The target is small ribosomal subunit protein bS20 from Chloroflexota, possibly a single domain of it: MRKEGSLPKTKSVHGAARSAEKKRMRNRSVRSAIKTYITKTDNLIGAKEWGLAQETALATVSRIDRAVSKGIIHRNKAARLKSQLMKKLNQALPERSGG

The starting binder is a nanobody, numbered sequentially along its chain: QVQLVESGGGLVQAGGSLRLSCAASGFTFSDNSMYWYRQAPGKEREWVAAISSDGSITRYADSVKGRFTISRDNAKNTVYLQMNSLKPEDTAVYYCNVLLFDSRGSLTRYWGQGTQVTVSA

This is the structural model for those sequences.
């Protein structure tokens, strides 16, 4: 019987499985980080830290965009996340920052 | 190594215009939002403007809204700040900066050296 480490099947399967698992963990970590930064933006809004909230929101938008380019998040989901984040920020900002 | 180099500052009369540039290297510019801050004499450094990685979203501090425009050219790894209708209270050192995602999942901020803008009455 060939070893499970045979070149095309066992080594490739273990390598592919490890590579796929590593990718899933990285993708999950990226999605988790995005949720964390959305939460940080919400906390800054609650603390009335308007400048930092806007800054953190845009950093989050850019992380979302990077996740789309890497295939981690579908572009339609990314558009919804960005829209919801910016809407929340805009609704919370004092009238003075809006005009 | 992250490098941010501002240029374009100078002396201008009130009502005038200046365009600041910030050349970036050492990170993937097109993946990251960019920011302008300023620090007037005796004051804390304050946020001025922000632009998303593809340029589609911009935000401004109230004090500059309608007068300043942030933009970027991802082909040149450069972010700009067009400053119109300048006032003496705009006098400050202007800094560009970036927030980069580190290996622990936190944002780390990197600053440029700054460029002086002086607006005379």
């Amino acid at each position: 019987m060939r070893k499970e480490g045979s070149l095309p099947k066992t080594k490739s399967v273990h390598g592919a499985a490890r590579s796929a698992e590593k990718k899933r963990m990285r993708n999950r970590s990226v999605r988790s980080a995005i949720k964390t930064y959305i939460t940080k933006t919400d906390n800054l809004i609650g603390a009335k830290e308007w400048g930092l909230a806007q800054e953190t929101a845009l950093a989050t938008v850019s992380r979302i965009d990077r996740a789309v380019s890497k295939g981690i998040i579908h572009r339609n989901k990314a558009a919804r996340l960005k829209s919801q984040l910016m809407k929340k920020l805009n609704q919370a900002l004092p009238e003075r920052s809006g005009g | 190594q992250v490098q941010l180099v501002e240029s374009g500052g100078g002396l201008v009369q009130a009502g005038g215009s200046l365009r600041l540039s910030c050349a970036a290297s050492g990170f993937t510019f097109s993946d990251n939002s960019m920011y302008w801050y300023r620090q007037a004499p005796g004051k804390e450094r304050e946020w001025v403007a922000a632009i998303s990685s593809d340029g589609s979203i911009t935000r401004y501090a109230d004090s500059v809204k309608g007068r300043f425009t942030i933009s970027r050219d991802n082909a040149k790894n450069t972010v700009y700040l067009q400053m119109n209708s300048l006032k003496p209270e705009d006098t400050a050192v202007y800094y560009c900066n970036v927030l980069l995602f580190d290996s622990r999942g936190s944002l780390t901020r990197y600053w440029g050296q700054g460029t002086q803008v002086t607006v005379s009455a």

All structures and binding effects described here come from computation rather than measurement.

## Mutant 1: I57A

The change I57A, in the binder's CDR2, is expected to reduce affinity sharply relative to the starting design, our first reference. I57 rests against target L58, a pairing of two hydrophobic side chains. With alanine, the binder cannot be placed reliably on the target. A lone methyl group probably falls short of the leucine and leaves a gap.

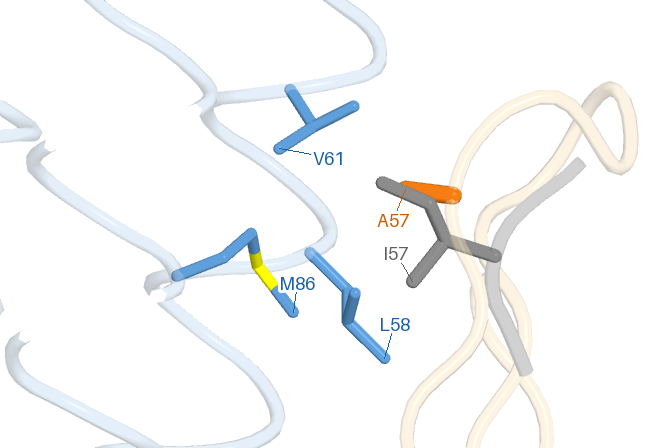
I57A near target L58, V61 and M86, with the old side chain in gray, the new one in orange and target residues in blue. The close-ups each come from a single predicted structure, whose polar contacts are dashed; the description keeps to bonds found in a majority of the models.

## Mutant 2: F101T

With F101T in CDR3, predicted affinity is lower than for the reference. The phenylalanine ring lies against target A33, Y37 and R63, while the threonine mutant has no dependable bound model. A broad aromatic face suits a tyrosine and the long stem of an arginine, and a short polar side chain is unlikely to cover the same surface.

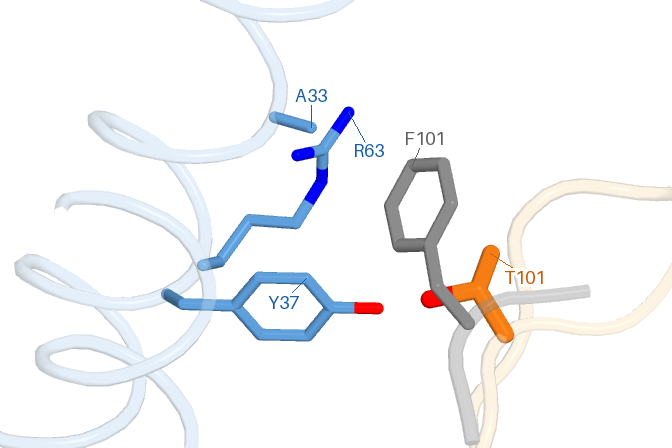
F101T laid onto the reference pose, with target A33, Y37 and R63.

## Mutant 3: I57W

I57W is expected to make a much weaker binder. Tryptophan offers more hydrophobic surface than the isoleucine that meets target L58, yet the model finds no convincing arrangement of the complex. Taken with alanine, this suggests that the site selects for size and shape, and that a rigid double ring is too bulky.

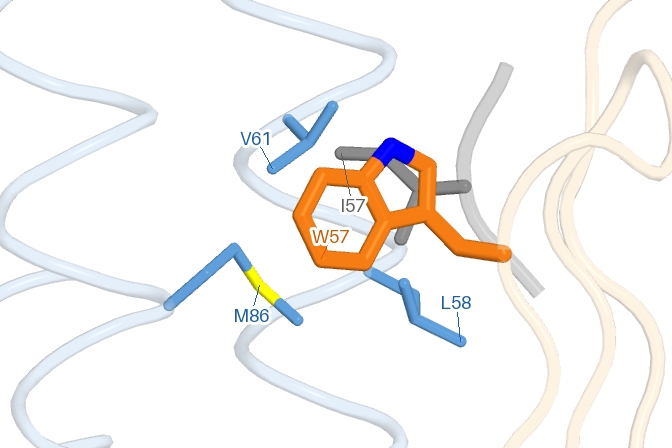
I57W beside target L58, V61 and M86.

## Mutant 4: S33G

Computed binding goes down with S33G in CDR1. Binder S33 sits against target L58 and hydrogen bonds both to that residue's backbone and to target S62. Glycine retains only a glancing contact with S62. The serine hydroxyl seems to be a useful anchor on this helix, and glycine may also loosen the loop.

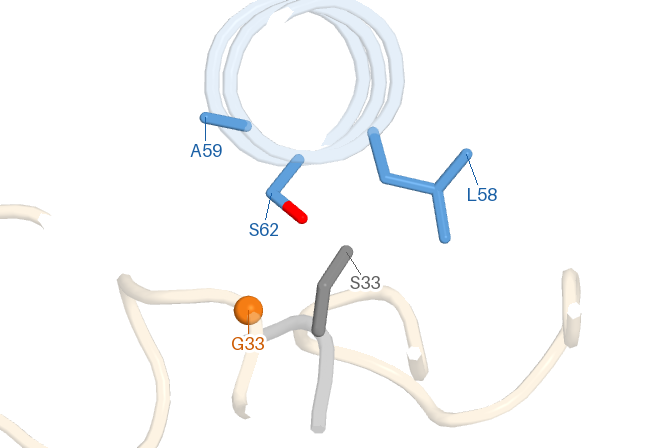
S33G with target L58, A59 and S62.

## Mutant 5: D31L

The CDR1 change D31L is inferior to the reference by the score. D31 leans on target R66 and forms a salt bridge with it; with leucine, the binding geometry becomes uncertain. Leucine is similar in size but can neither pair with a positive charge nor accept a hydrogen bond, which plausibly accounts for the loss.

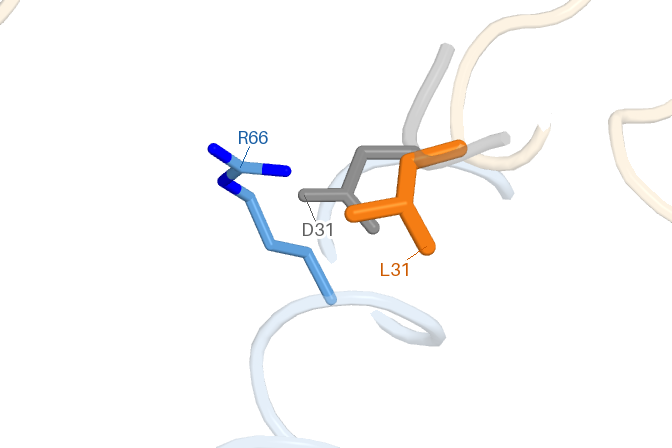
D31L next to target R66.

## Mutant 6: L107S

Predicted affinity is far lower for L107S in CDR3. L107 presses against target Y37 and also hydrogen bonds to it through the binder's backbone. The serine mutant yields no trustworthy pose. Since serine has the same backbone groups, the likely cause is the missing leucine side chain, which covers the aromatic ring and may steady the loop for that bond.

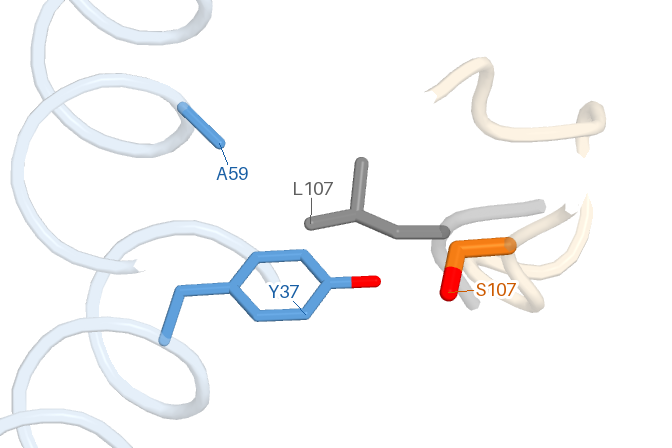
L107S superimposed on the reference pose, with target Y37 and A59.

## Mutant 7: I57V

I57V is expected to reduce affinity, though less severely than alanine or tryptophan at this position. Valine still lies against target L58, as isoleucine does. It keeps the branched shape but is one carbon shorter, so it presumably fills the space less completely. A contact can survive a change and still be a poorer fit.

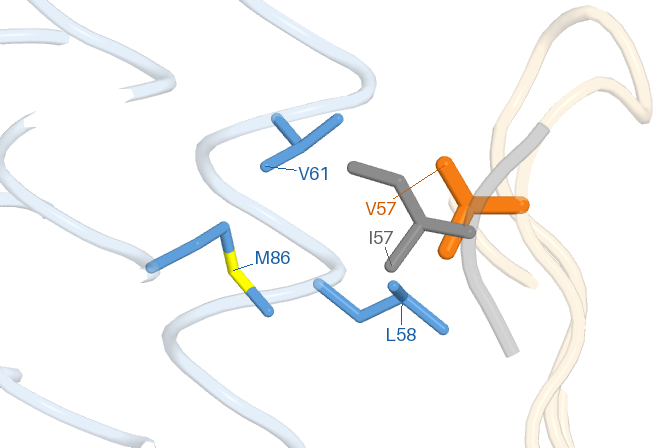
I57V alongside target L58, V61 and M86.

## Mutant 8: L99N

For L99N, in CDR3, computed binding goes down steeply. L99 lies against target E55, whereas the asparagine mutant cannot be positioned with confidence. Asparagine is shorter and brings a polar amide close to the backbone, perhaps where it finds no good partner. This result alone does not tell us which property of leucine is missed.

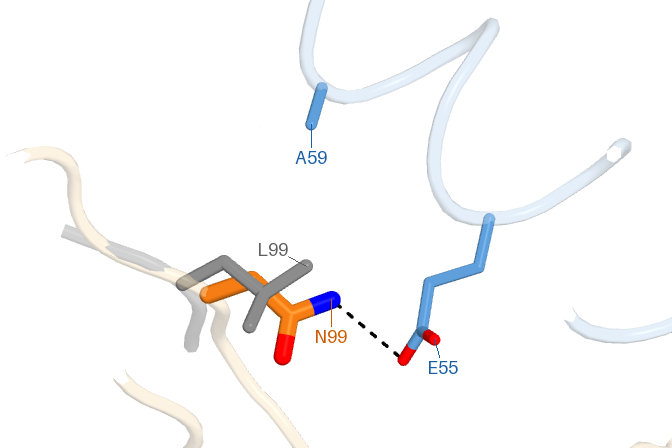
L99N near target E55 and A59.

## Mutant 9: A50M

The CDR2 mutant A50M is far inferior by the score. Binder A50 only grazes target L58, which might look like room to grow, but methionine leaves the complex without a well-defined pose. A light contact need not mean an empty pocket. The longer side chain probably crowds L58 or the binder residues around it.

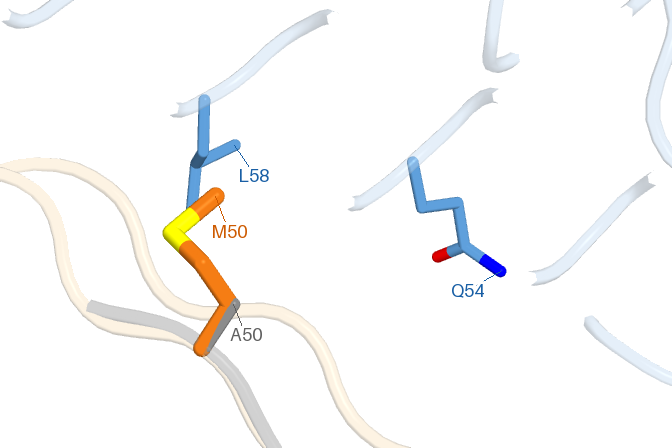
A50M laid onto the reference pose, with target Q54 and L58.

## Mutant 10: I51V

Predicted affinity is essentially unchanged by I51V in CDR2, and the change is not kept. Isoleucine and valine both just brush target L58. The same substitution carries a cost at binder position 57, which suggests that losing a carbon matters mainly where the side chain is closely engaged.

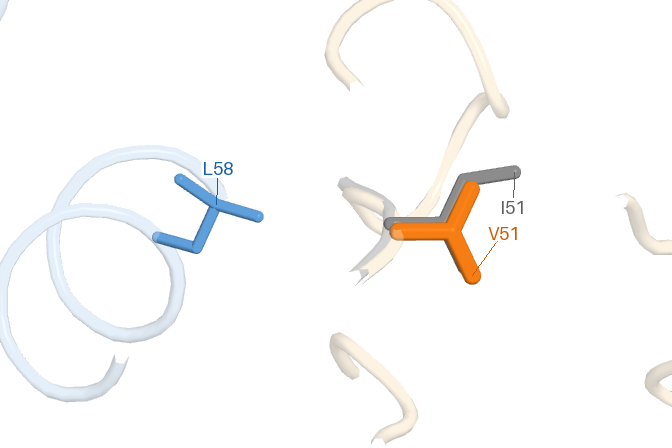
I51V with target L58.

## Mutant 11: S33H

S33H is expected to give a far weaker binder than the reference. Serine hydrogen bonds to target S62 and to the backbone of L58, while histidine produces no credible bound arrangement. Histidine can form hydrogen bonds too, but a residue close enough to reach the target's backbone probably has no space for a ring.

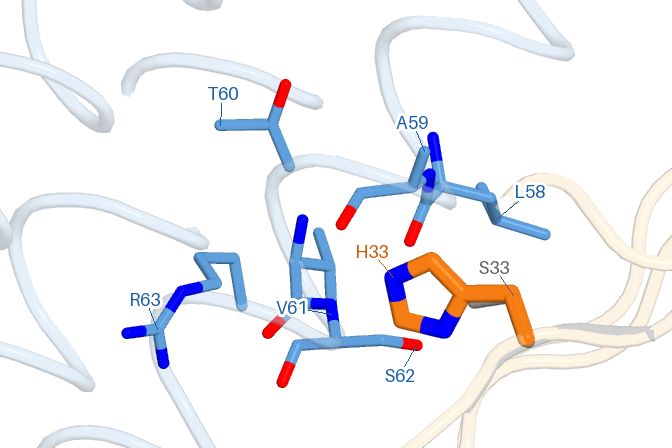
S33H superimposed on the reference pose, by target residues L58 through R63.

## Mutant 12: S106D

With S106D in CDR3, computed binding stays about level, so the reference stands. Serine and aspartate alike make only marginal contact with target Y37, and the new charge finds no evident partner. Binder F101 loses its contact with target A33 at no apparent cost, hinting that this is a minor part of its role.

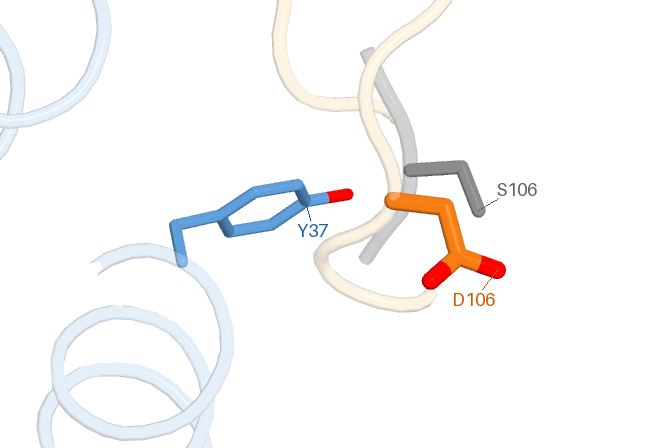
S106D beside target Y37.

## Mutant 13: S52Y

The CDR2 change S52Y is expected to reduce affinity greatly. S52 lightly touches target L58 and S62, and with tyrosine no reliable pose emerges. As at binder positions 33 and 50, a small residue facing this helix has been enlarged, and the simplest reading is that the extra bulk holds the two surfaces apart.

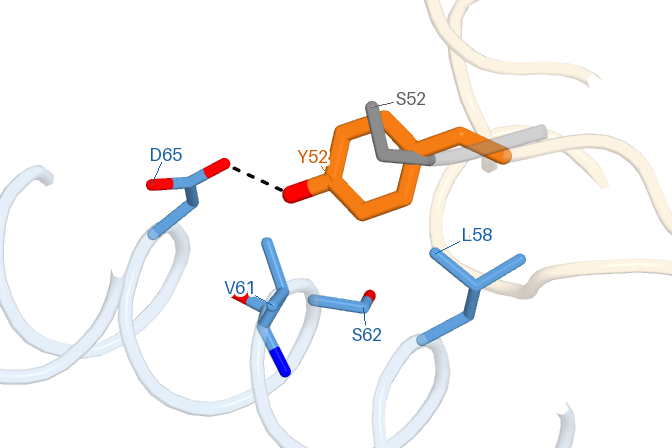
S52Y with target L58, V61, S62 and D65.

## Mutant 14: L99K

Predicted affinity is far higher with L99K in CDR3, and this mutant becomes the reference. Where leucine lies against target E55, lysine only skims target A59. Elsewhere, binder D31 gains a hydrogen bond to target S69, binder N32 gains one to target S62, and binder Y35 now rests on target L58. Binder S33 gives up a hydrogen bond to S62, and F101 loses contact with target A33.

It is tempting to credit a salt bridge between K99 and the acidic E55, but none is seen, and the lysine's own contacts do not explain the gain. The interface appears to settle a little differently. Unlike asparagine, lysine has a long hydrocarbon stem that may partly stand in for leucine while carrying its charge toward solvent.

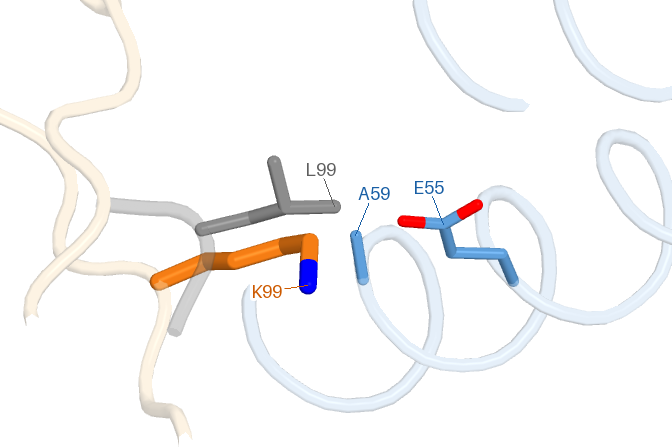
L99K near target E55 and A59.

## Mutant 15: G105I

Added on top of L99K, the CDR3 change G105I is expected to enhance affinity, and the double mutant becomes the reference. Glycine sits at the fringe of target Y37 and R63, but isoleucine makes no lasting contact with the target, and binder R59 no longer rests on target L58. The contacts do not account for the improvement. One possibility is that replacing a flexible glycine favors a loop shape suited to binding.

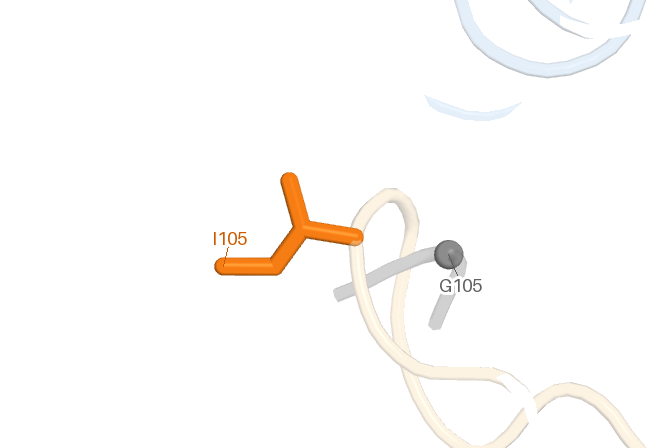
G105I with the previous binder laid onto the new pose, and no target residue near enough to draw.

## Mutant 16: S33N

Against the double mutant, S33N sends computed binding down sharply and is not kept. In this reference, binder S33 still nestles against target L58 and hydrogen bonds to its backbone, while its own backbone bonds to target S62. With asparagine, the pose is unresolved. Glycine, histidine and asparagine together suggest that the position needs a hydrogen-bonding side chain, but a very compact one.

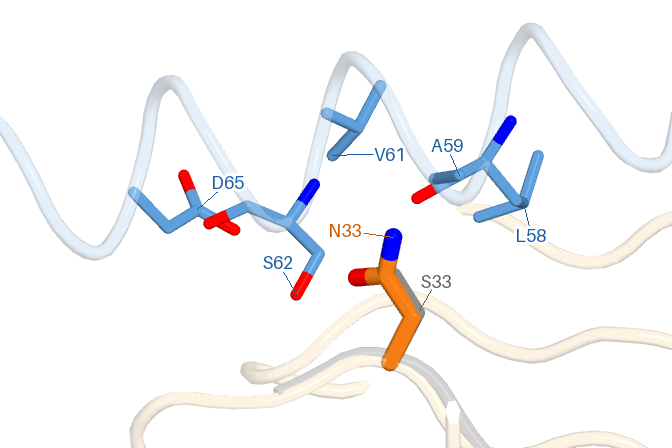
S33N laid onto the reference pose, with target L58, A59, V61, S62 and D65.

## What this target wants

The best design carries L99K and G105I, has a confidently modelled interface, and is expected to be a much stronger binder than the starting nanobody.

Its sequence is: QVQLVESGGGLVQAGGSLRLSCAASGFTFSDNSMYWYRQAPGKEREWVAAISSDGSITRYADSVKGRFTISRDNAKNTVYLQMNSLKPEDTAVYYCNVKLFDSRISLTRYWGQGTQVTVSA

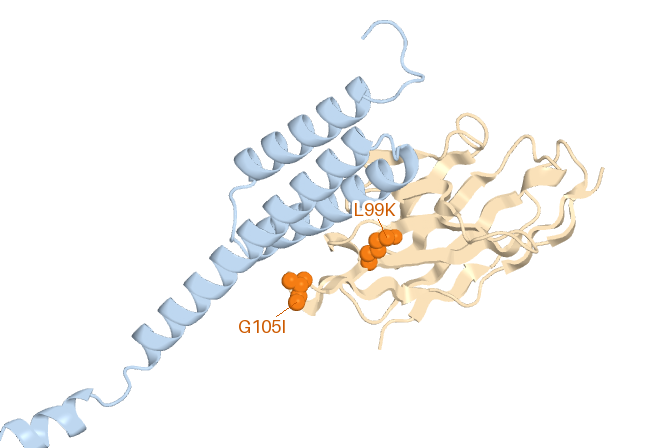
The whole final complex, with the target in pale blue, the binder in pale orange and the side chains that differ from the start as orange spheres.

The predictions favor a close fit around target L58, which is met by binder S33, Y35, A50 and I57. Isoleucine is the best residue tried at 57, where it also reaches target V61 and M86 in the final model. Positions 33, 50 and 52 do best kept small, with serine preferred at 33.

Polar contacts surround this center. Binder Y35 and Y37 hydrogen bond to target E55, the former through the target's backbone. Binder N32 bonds to target S62, S53 to target D65, and R59 to target N90, although these pairings are not tested by changes of their own. Position 31, beside target R66 and S69, prefers aspartate to leucine.

In CDR3, the predictions favor large hydrophobic side chains, F101 and L107, against target Y37, with F101 also covering target R63. They favor lysine at 99 and isoleucine at 105, apparently for indirect reasons, while binder positions 51 and 106 tolerate the modest changes tried. The changes to avoid, by these predictions, are added bulk against the L58 helix, trimming of the side chains at 57, 101 and 107, and asparagine at 99.